# Shaping a minibinder for a putative tmRNA-binding protein

The target is a putative tmRNA-binding protein from Carsonella ruddii.

Target sequence: MKNFHFIKKFFSGVKFSSDAITMIKQLNFNLNNCFIKPINKLLFLIYKNNFFSLLLKKKEVFFLNFFLKKKFYKIIPTELIRINSLFKIIIYLSKFKKM

The starting binder, 84 residues long: SAEELINAITRLMEKLFEKLEEENEDEEEADRLFVRLFDKFFKEIDFQFGDFDEDDYDDDFYEVLELFSVDRIERIFERVAREI

Predicted complex (target, then binder):
């Protein structure tokens, strides 16, 4: 049974260094192994102990942090897109039920 | 200060969030209504200061907030909440 719903979709930049890009290509990058956490109210994409900041608007960061303080709200990365020299990521604010 | 205004906005959002959860048995509907109110509230703030470029980062969010009083923010919030 489905125990979650999507609340709001966001489209964000992600800043990878050239070393990080090489690592991603070598490690067969998979978003299922990534998660998103706030650290000091800043939002990061976390992959195998690497932290990549999300380039969200300030009001988007404020909005997301409001929900992330609450139980069962999480941010789900769904798609990583390369546009020229930049990476963009599609993320969803979601709510999960514990039962 | 922007900090005082952020704290005031956060308190207003918490009260609304709790009210919508109490009034709606459907969690998806409560979340949807809250998002709609949030979007309208910040659109109203952006409208009053005019020069918003949706393609750029909103680096002046905190600077724009400093131009408001807590009372003005509360009045905007109440007006937007009535429209929902």
């Amino acid at each position: 049974m489905k125990n979650f719903h999507f609340i709001k979709k966001f489209f964000s930049g992600v800043k990878f260094s050239s070393d990080a890009i090489t690592m991603i290509k070598q490690l067969n990058f998979n978003l299922n192994n990534c998660f998103i956490k706030p650290i000091n109210k800043l939002l990061f994409l976390i992959y195998k102990n690497n932290f990549f900041s999300l380039l969200l608007k300030k009001k988007e960061v404020f909005f997301l942090n409001f929900f992330l303080k609450k139980k069962f709200y999480k941010i789900i990365p769904t798609e990583l897109i390369r546009i020229n020299s930049l990476f963009k990521i599609i993320i969803y604010l979601s709510k999960f039920k514990k039962m | 200060s922007a900090e005082e205004l952020i704290n005031a906005i956060t308190r207003l959002m918490e009260k609304l969030f709790e009210k919508l959860e109490e009034e709606n048995e459907d969690e998806e509907e409560a979340d949807r209504l809250f998002v709609r109110l949030f979007d309208k509230f910040f659109k109203e703030i952006d409208f009053q200061f005019g020069d918003f470029d949706e393609d750029d980062y909103d680096d002046d969010f905190y600077e724009v907030l400093e131009l408001f009083s807590v009372d003005r923010i509360e009045r905007i919030f109440e007006r937007v909440a009535r429209e929902i």

The target's site combines helical phenylalanines (F62, F63, F66, F67), strand residues including H5, I7 and Y73, and many lysines. Every structure and outcome here is computed, with nothing measured experimentally. Each trial mutates the best design so far, called the reference.

## 1. Y57H and D58E

In the binder's loop, Y57 rests against target L55 and L56, while D58 grazes K58. What do Y57H and D58E do together?

Predicted affinity holds about level, and the reference stays. H57 has no lasting contact, but E58 forms a salt bridge with target K57, so the changes may offset each other.

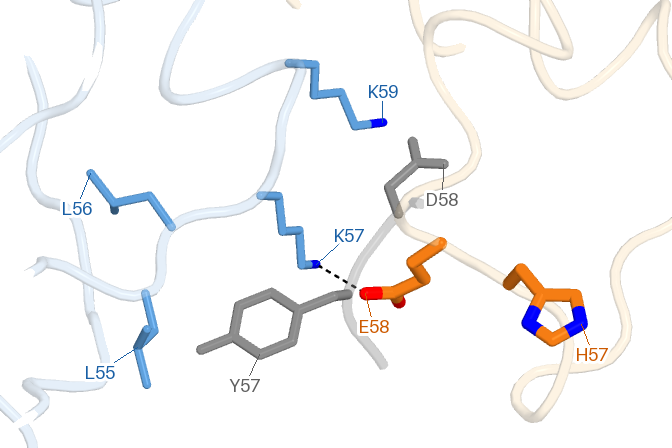
Y57H and D58E near target L55, L56, K57 and K59, with old side chains gray, new ones orange and target residues blue. Only one of the repeated predictions is pictured each time, with dashes for its possible hydrogen bonds; the text follows the consensus of the predictions, so the two can differ.

## 2. E28D

E28, in the binder's second helix, lies against target H5. What happens when E28D shortens it by one carbon?

The design scores below the reference. D28 still touches H5 and adds a hydrogen bond to it, while binder V35 leaves target F63. These contacts do not clearly explain the loss.

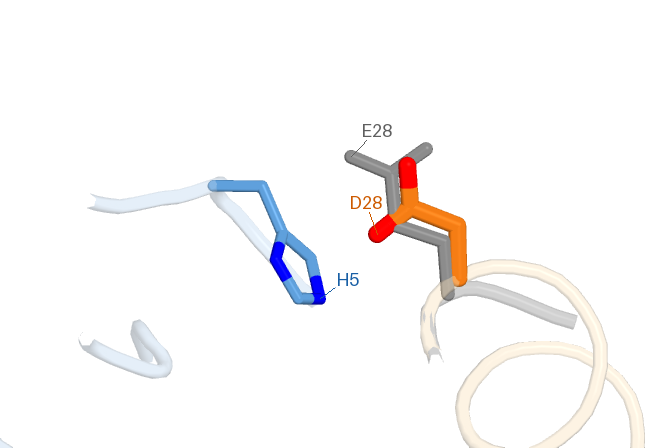
E28D beside target H5.

## 3. D58A and D59N

Binder D58 brushes target K58, and D59 makes a backbone hydrogen bond to it. How does the loop fare with D58A and D59N?

The pair is a predicted loss. Neither new residue holds a contact. Removing two negative charges may weaken attraction to the target's lysines, though neither mutation is tested alone.

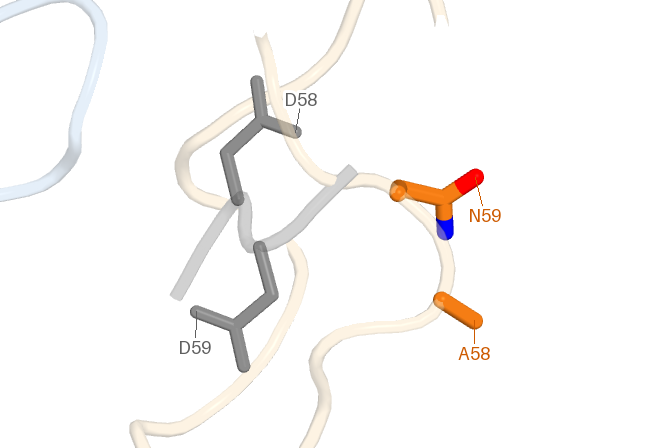
D58A and D59N, with the old binder overlaid on the new pose.

## 4. F42M

The ring of F42, in the second helix, meets target F62. What comes of F42M, which substitutes a flexible hydrophobic chain?

Predicted affinity increases, and this design becomes the reference. M42 lies against target K59, while binder D31 gains packing with Y73, and F34 replaces V35 against F63. Methionine may let the helix settle more snugly.

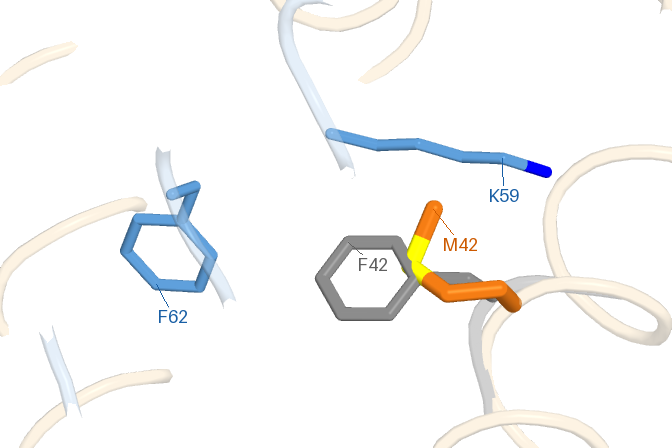
F42M with target K59 and F62.

## 5. M13W

M13, in the first helix, touches both target F62 and F66. What is the effect of enlarging it with M13W?

The mutation is expected to hurt. W13 keeps only F66, and binder F34 loses target F63. The rigid ring probably fits this spot less well than methionine does.

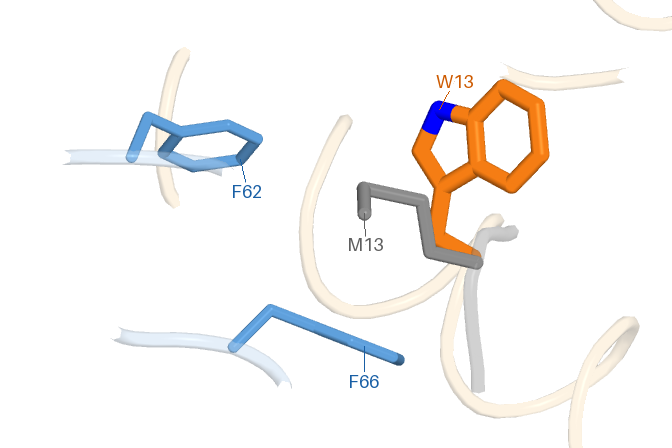
M13W with target F62 and F66.

## 6. F34Y and D55N

F34, in the second helix, nestles among target F63, F66 and F67, while loop residue D55 skims K57. How do F34Y and D55N fare?

The predicted loss is large. No reliable bound arrangement emerges, so new contacts cannot be read. Burying a hydroxyl among phenylalanines is a plausible cost, but D55N is not ruled out.

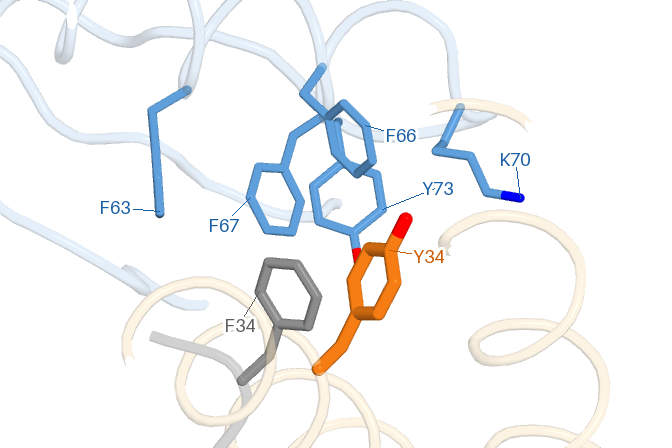
F34Y with target F63, F66, F67, K70 and Y73.

## 7. E14A and D56L

E14, in the first helix, leans on target F66 and pairs with K70, while loop residue D56 grazes K57. What follows from E14A and D56L?

Predicted affinity decreases. A14 hardly reaches F66, L56 has no stable partner, and binder E54 loses its backbone hydrogen bond to K57. Losing E14's packing and salt bridge together may be responsible, although the mutations are not separated.

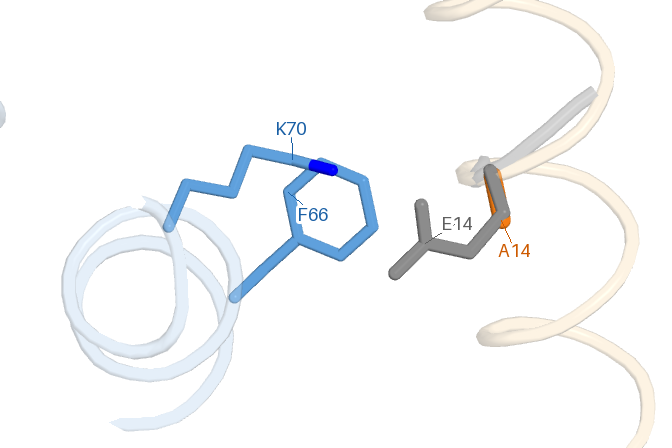
E14A with target F66 and K70.

## 8. M13S and D59Y

Binder M13 spans target F62 and F66, and D59 touches and hydrogen-bonds to K58. Where do M13S and D59Y leave the design?

It scores far below the reference. The binder shifts: S13 hydrogen-bonds to target K70, Y59 meets K59, and binder E14 loses both its partners. Giving up a hydrophobic anchor and a loop attachment at once probably unseats it.

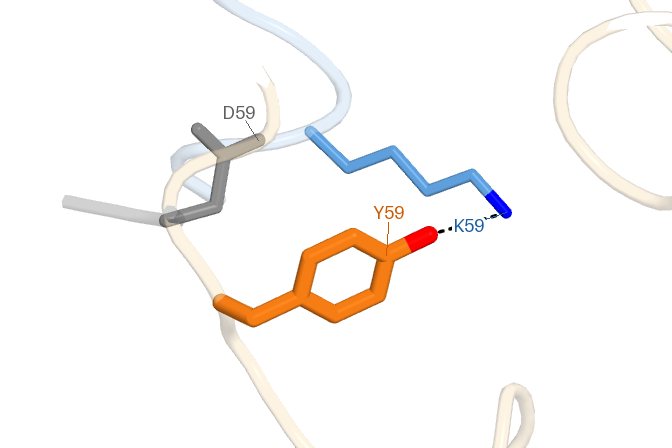
D59Y near target K59, with the old binder overlaid on the new pose.

## 9. F17M and E28G

F17, in the first helix, contacts target F66, F67, K70 and Y73, while E28 touches H5. What do F17M and E28G change?

Predicted affinity barely moves, and the reference stands. M17 retains only F67, G28 scarcely reaches H5, and E14's salt bridge disappears. New links from binder D59 to the target K59 backbone and from binder E63 to K58 may compensate.

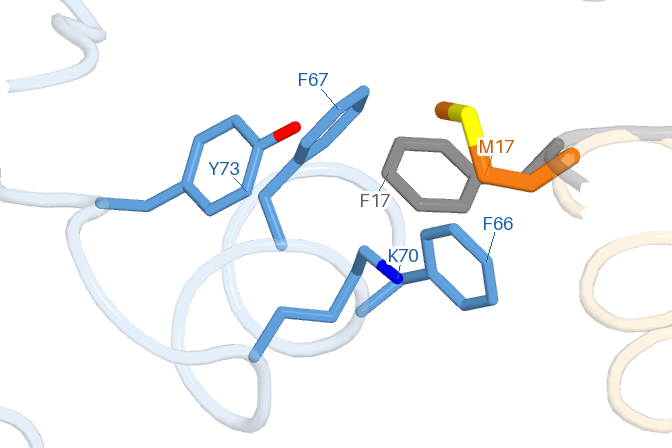
F17M with target F66, F67, K70 and Y73.

## 10. D56P

Binder D56 has only a glancing contact with target K57. Does restricting the loop's backbone with D56P matter?

The design scores alongside the reference and is not kept. P56 still grazes K57. Binder E54's backbone hydrogen bond to that lysine vanishes, suggesting that it contributes little.

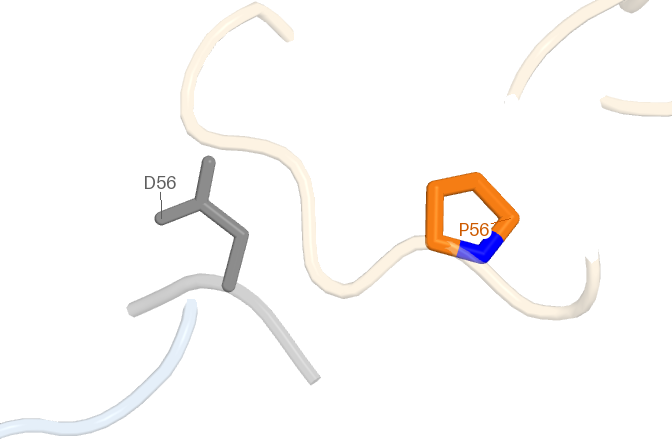
D56P, with the old binder overlaid on the new pose.

## 11. E28L and F38I

In the second helix, E28 meets target H5, and F38 bridges F62 and F63. What results from E28L and F38I?

There is no clear predicted change, so neither is adopted. L28 keeps H5 and I38 keeps only F63. Binder D31 loses its bond to H5 and F34 leaves F63, perhaps balanced by V35 reaching F63 and F67 and by R32 bonding to the target F6 backbone.

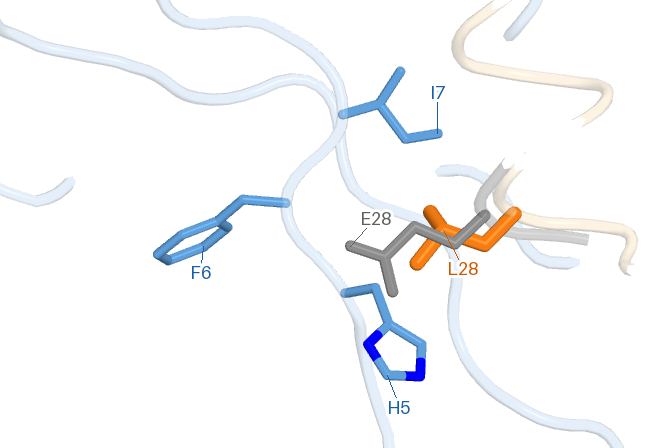
E28L with target H5, F6 and I7.

## 12. E21L and E63F

E21, in the first helix, lightly touches target Y73 and K95, and E63, in the third, brushes K58. How do the hydrophobic replacements E21L and E63F perform?

Together they are expected to hurt. Neither finds a steady partner, and binder F17 loses Y73 while the loop loosens its hold on K57 and K58. The glutamates may have attracted nearby lysines without close contact.

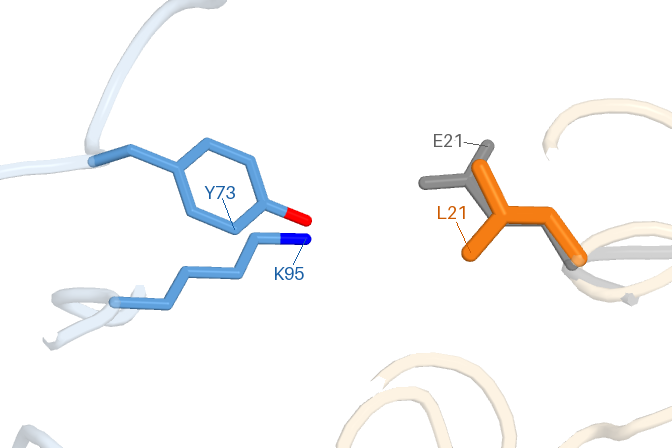
E21L with target Y73 and K95.

## 13. D56F

Binder D56 sits at the fringe of target K57. What if D56F puts an aromatic ring there?

The predicted effect is negligible, and the reference remains. F56 makes no persistent contact and E54's bond to K57 is again absent. This tolerance points toward E14A as the likelier cause in trial 7.

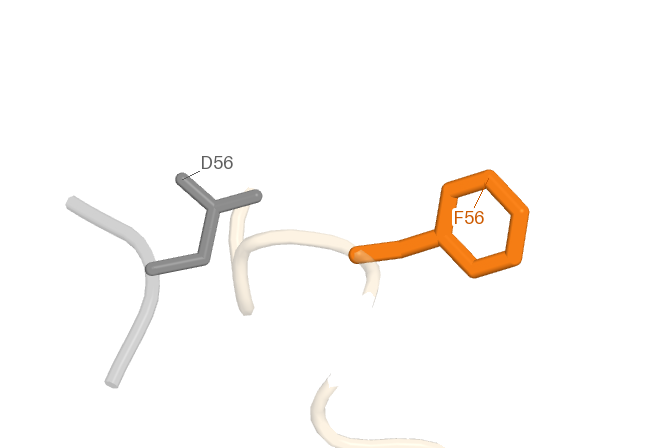
D56F, with the old binder overlaid on the new pose.

## 14. D55H

Neighboring D55 also just skims target K57. What does D55H do?

It scores about even with the reference and is set aside. H55 has no lasting contact, and a new salt bridge from binder D58 to target K59 may offset small losses along the loop. The result casts more suspicion on F34Y in trial 6.

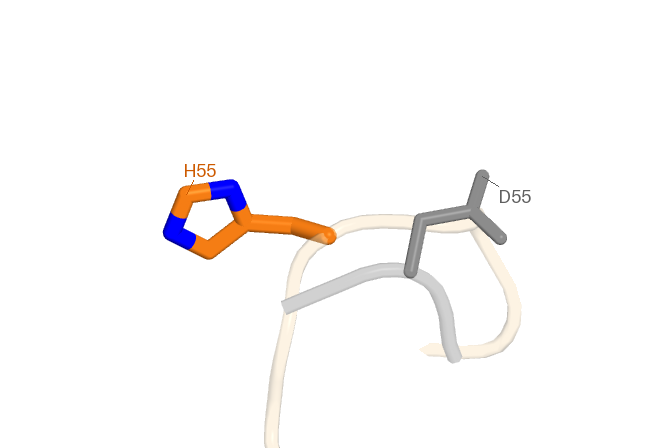
D55H, with the old binder overlaid on the new pose.

## 15. V35A and F49A

In the second helix, V35 grazes target I7, K8 and F63, while F49 has no regular target contact. What comes of trimming both with V35A and F49A?

The pair brings a predicted gain and joins F42M in the reference. A35 sits against F63, and binder R32 hydrogen-bonds to the target F6 backbone, though E54's bond is lost. Alanine at 35 may allow a closer approach, but the credit cannot be divided.

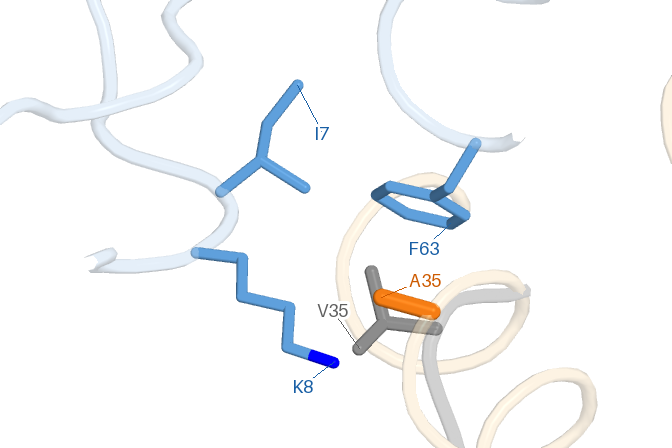
V35A with target I7, K8 and F63.

## 16. D31T

D31, in the second helix, hydrogen-bonds to target H5 and Y73 and lies against I7 and Y73. How does D31T compare?

Predicted affinity decreases. T31 keeps I7 and Y73 and adds F67, but the H5 bond disappears and binder F17 leaves Y73. A carboxylate seems better suited to joining the two polar side chains.

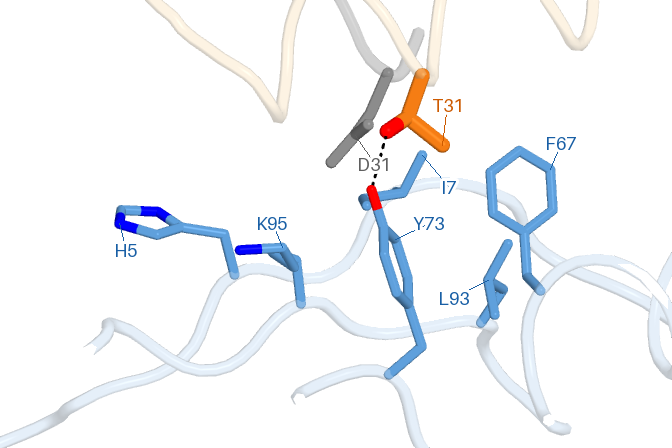
D31T with target H5, I7, F67, Y73, L93 and K95.

## The resulting design and what the target favors

The best design comes from trial 15 and carries V35A, F42M and F49A. It scores far above the start, with a confidently predicted interface.

Final sequence: SAEELINAITRLMEKLFEKLEEENEDEEEADRLFARLFDKFMKEIDFQAGDFDEDDYDDDFYEVLELFSVDRIERIFERVAREI

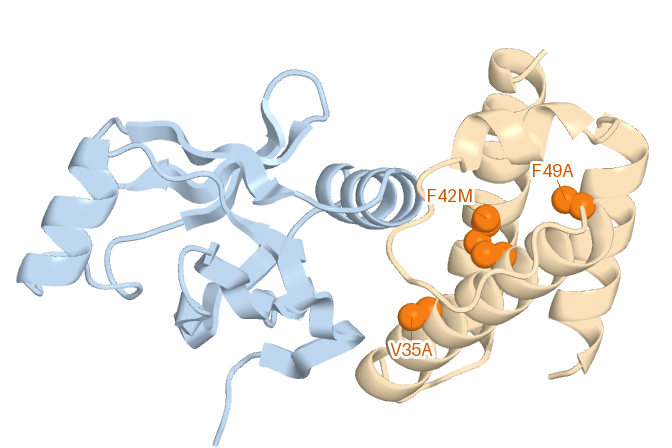
The final complex, with the target pale blue, the binder pale orange and side chains that differ from the start as orange spheres.

The predictions favor a hydrophobic face over the target's four phenylalanines, built from binder I6, I9, M13, F17, F34, F38 and F61. Fit appears to count more than bulk: methionine is preferred to tryptophan at 13 and to phenylalanine at 42, and alanine suits 35 when paired with A49. Positions 17 and 38 tolerate smaller hydrophobic residues in the combinations tried.

Around that face, the predictions favor acidic side chains: binder D31 between target H5 and Y73, E14 by K70, and D59 by K58. Binder E27, D39 and D46 form further salt bridges that go untested, while loop positions 55 and 56 are permissive. The predictions argue against E28D and D31T and, less certainly because the mutations come in pairs, against polar groups at 13 or 34 and stripping the acids at 14, 21, 58, 59 or 63.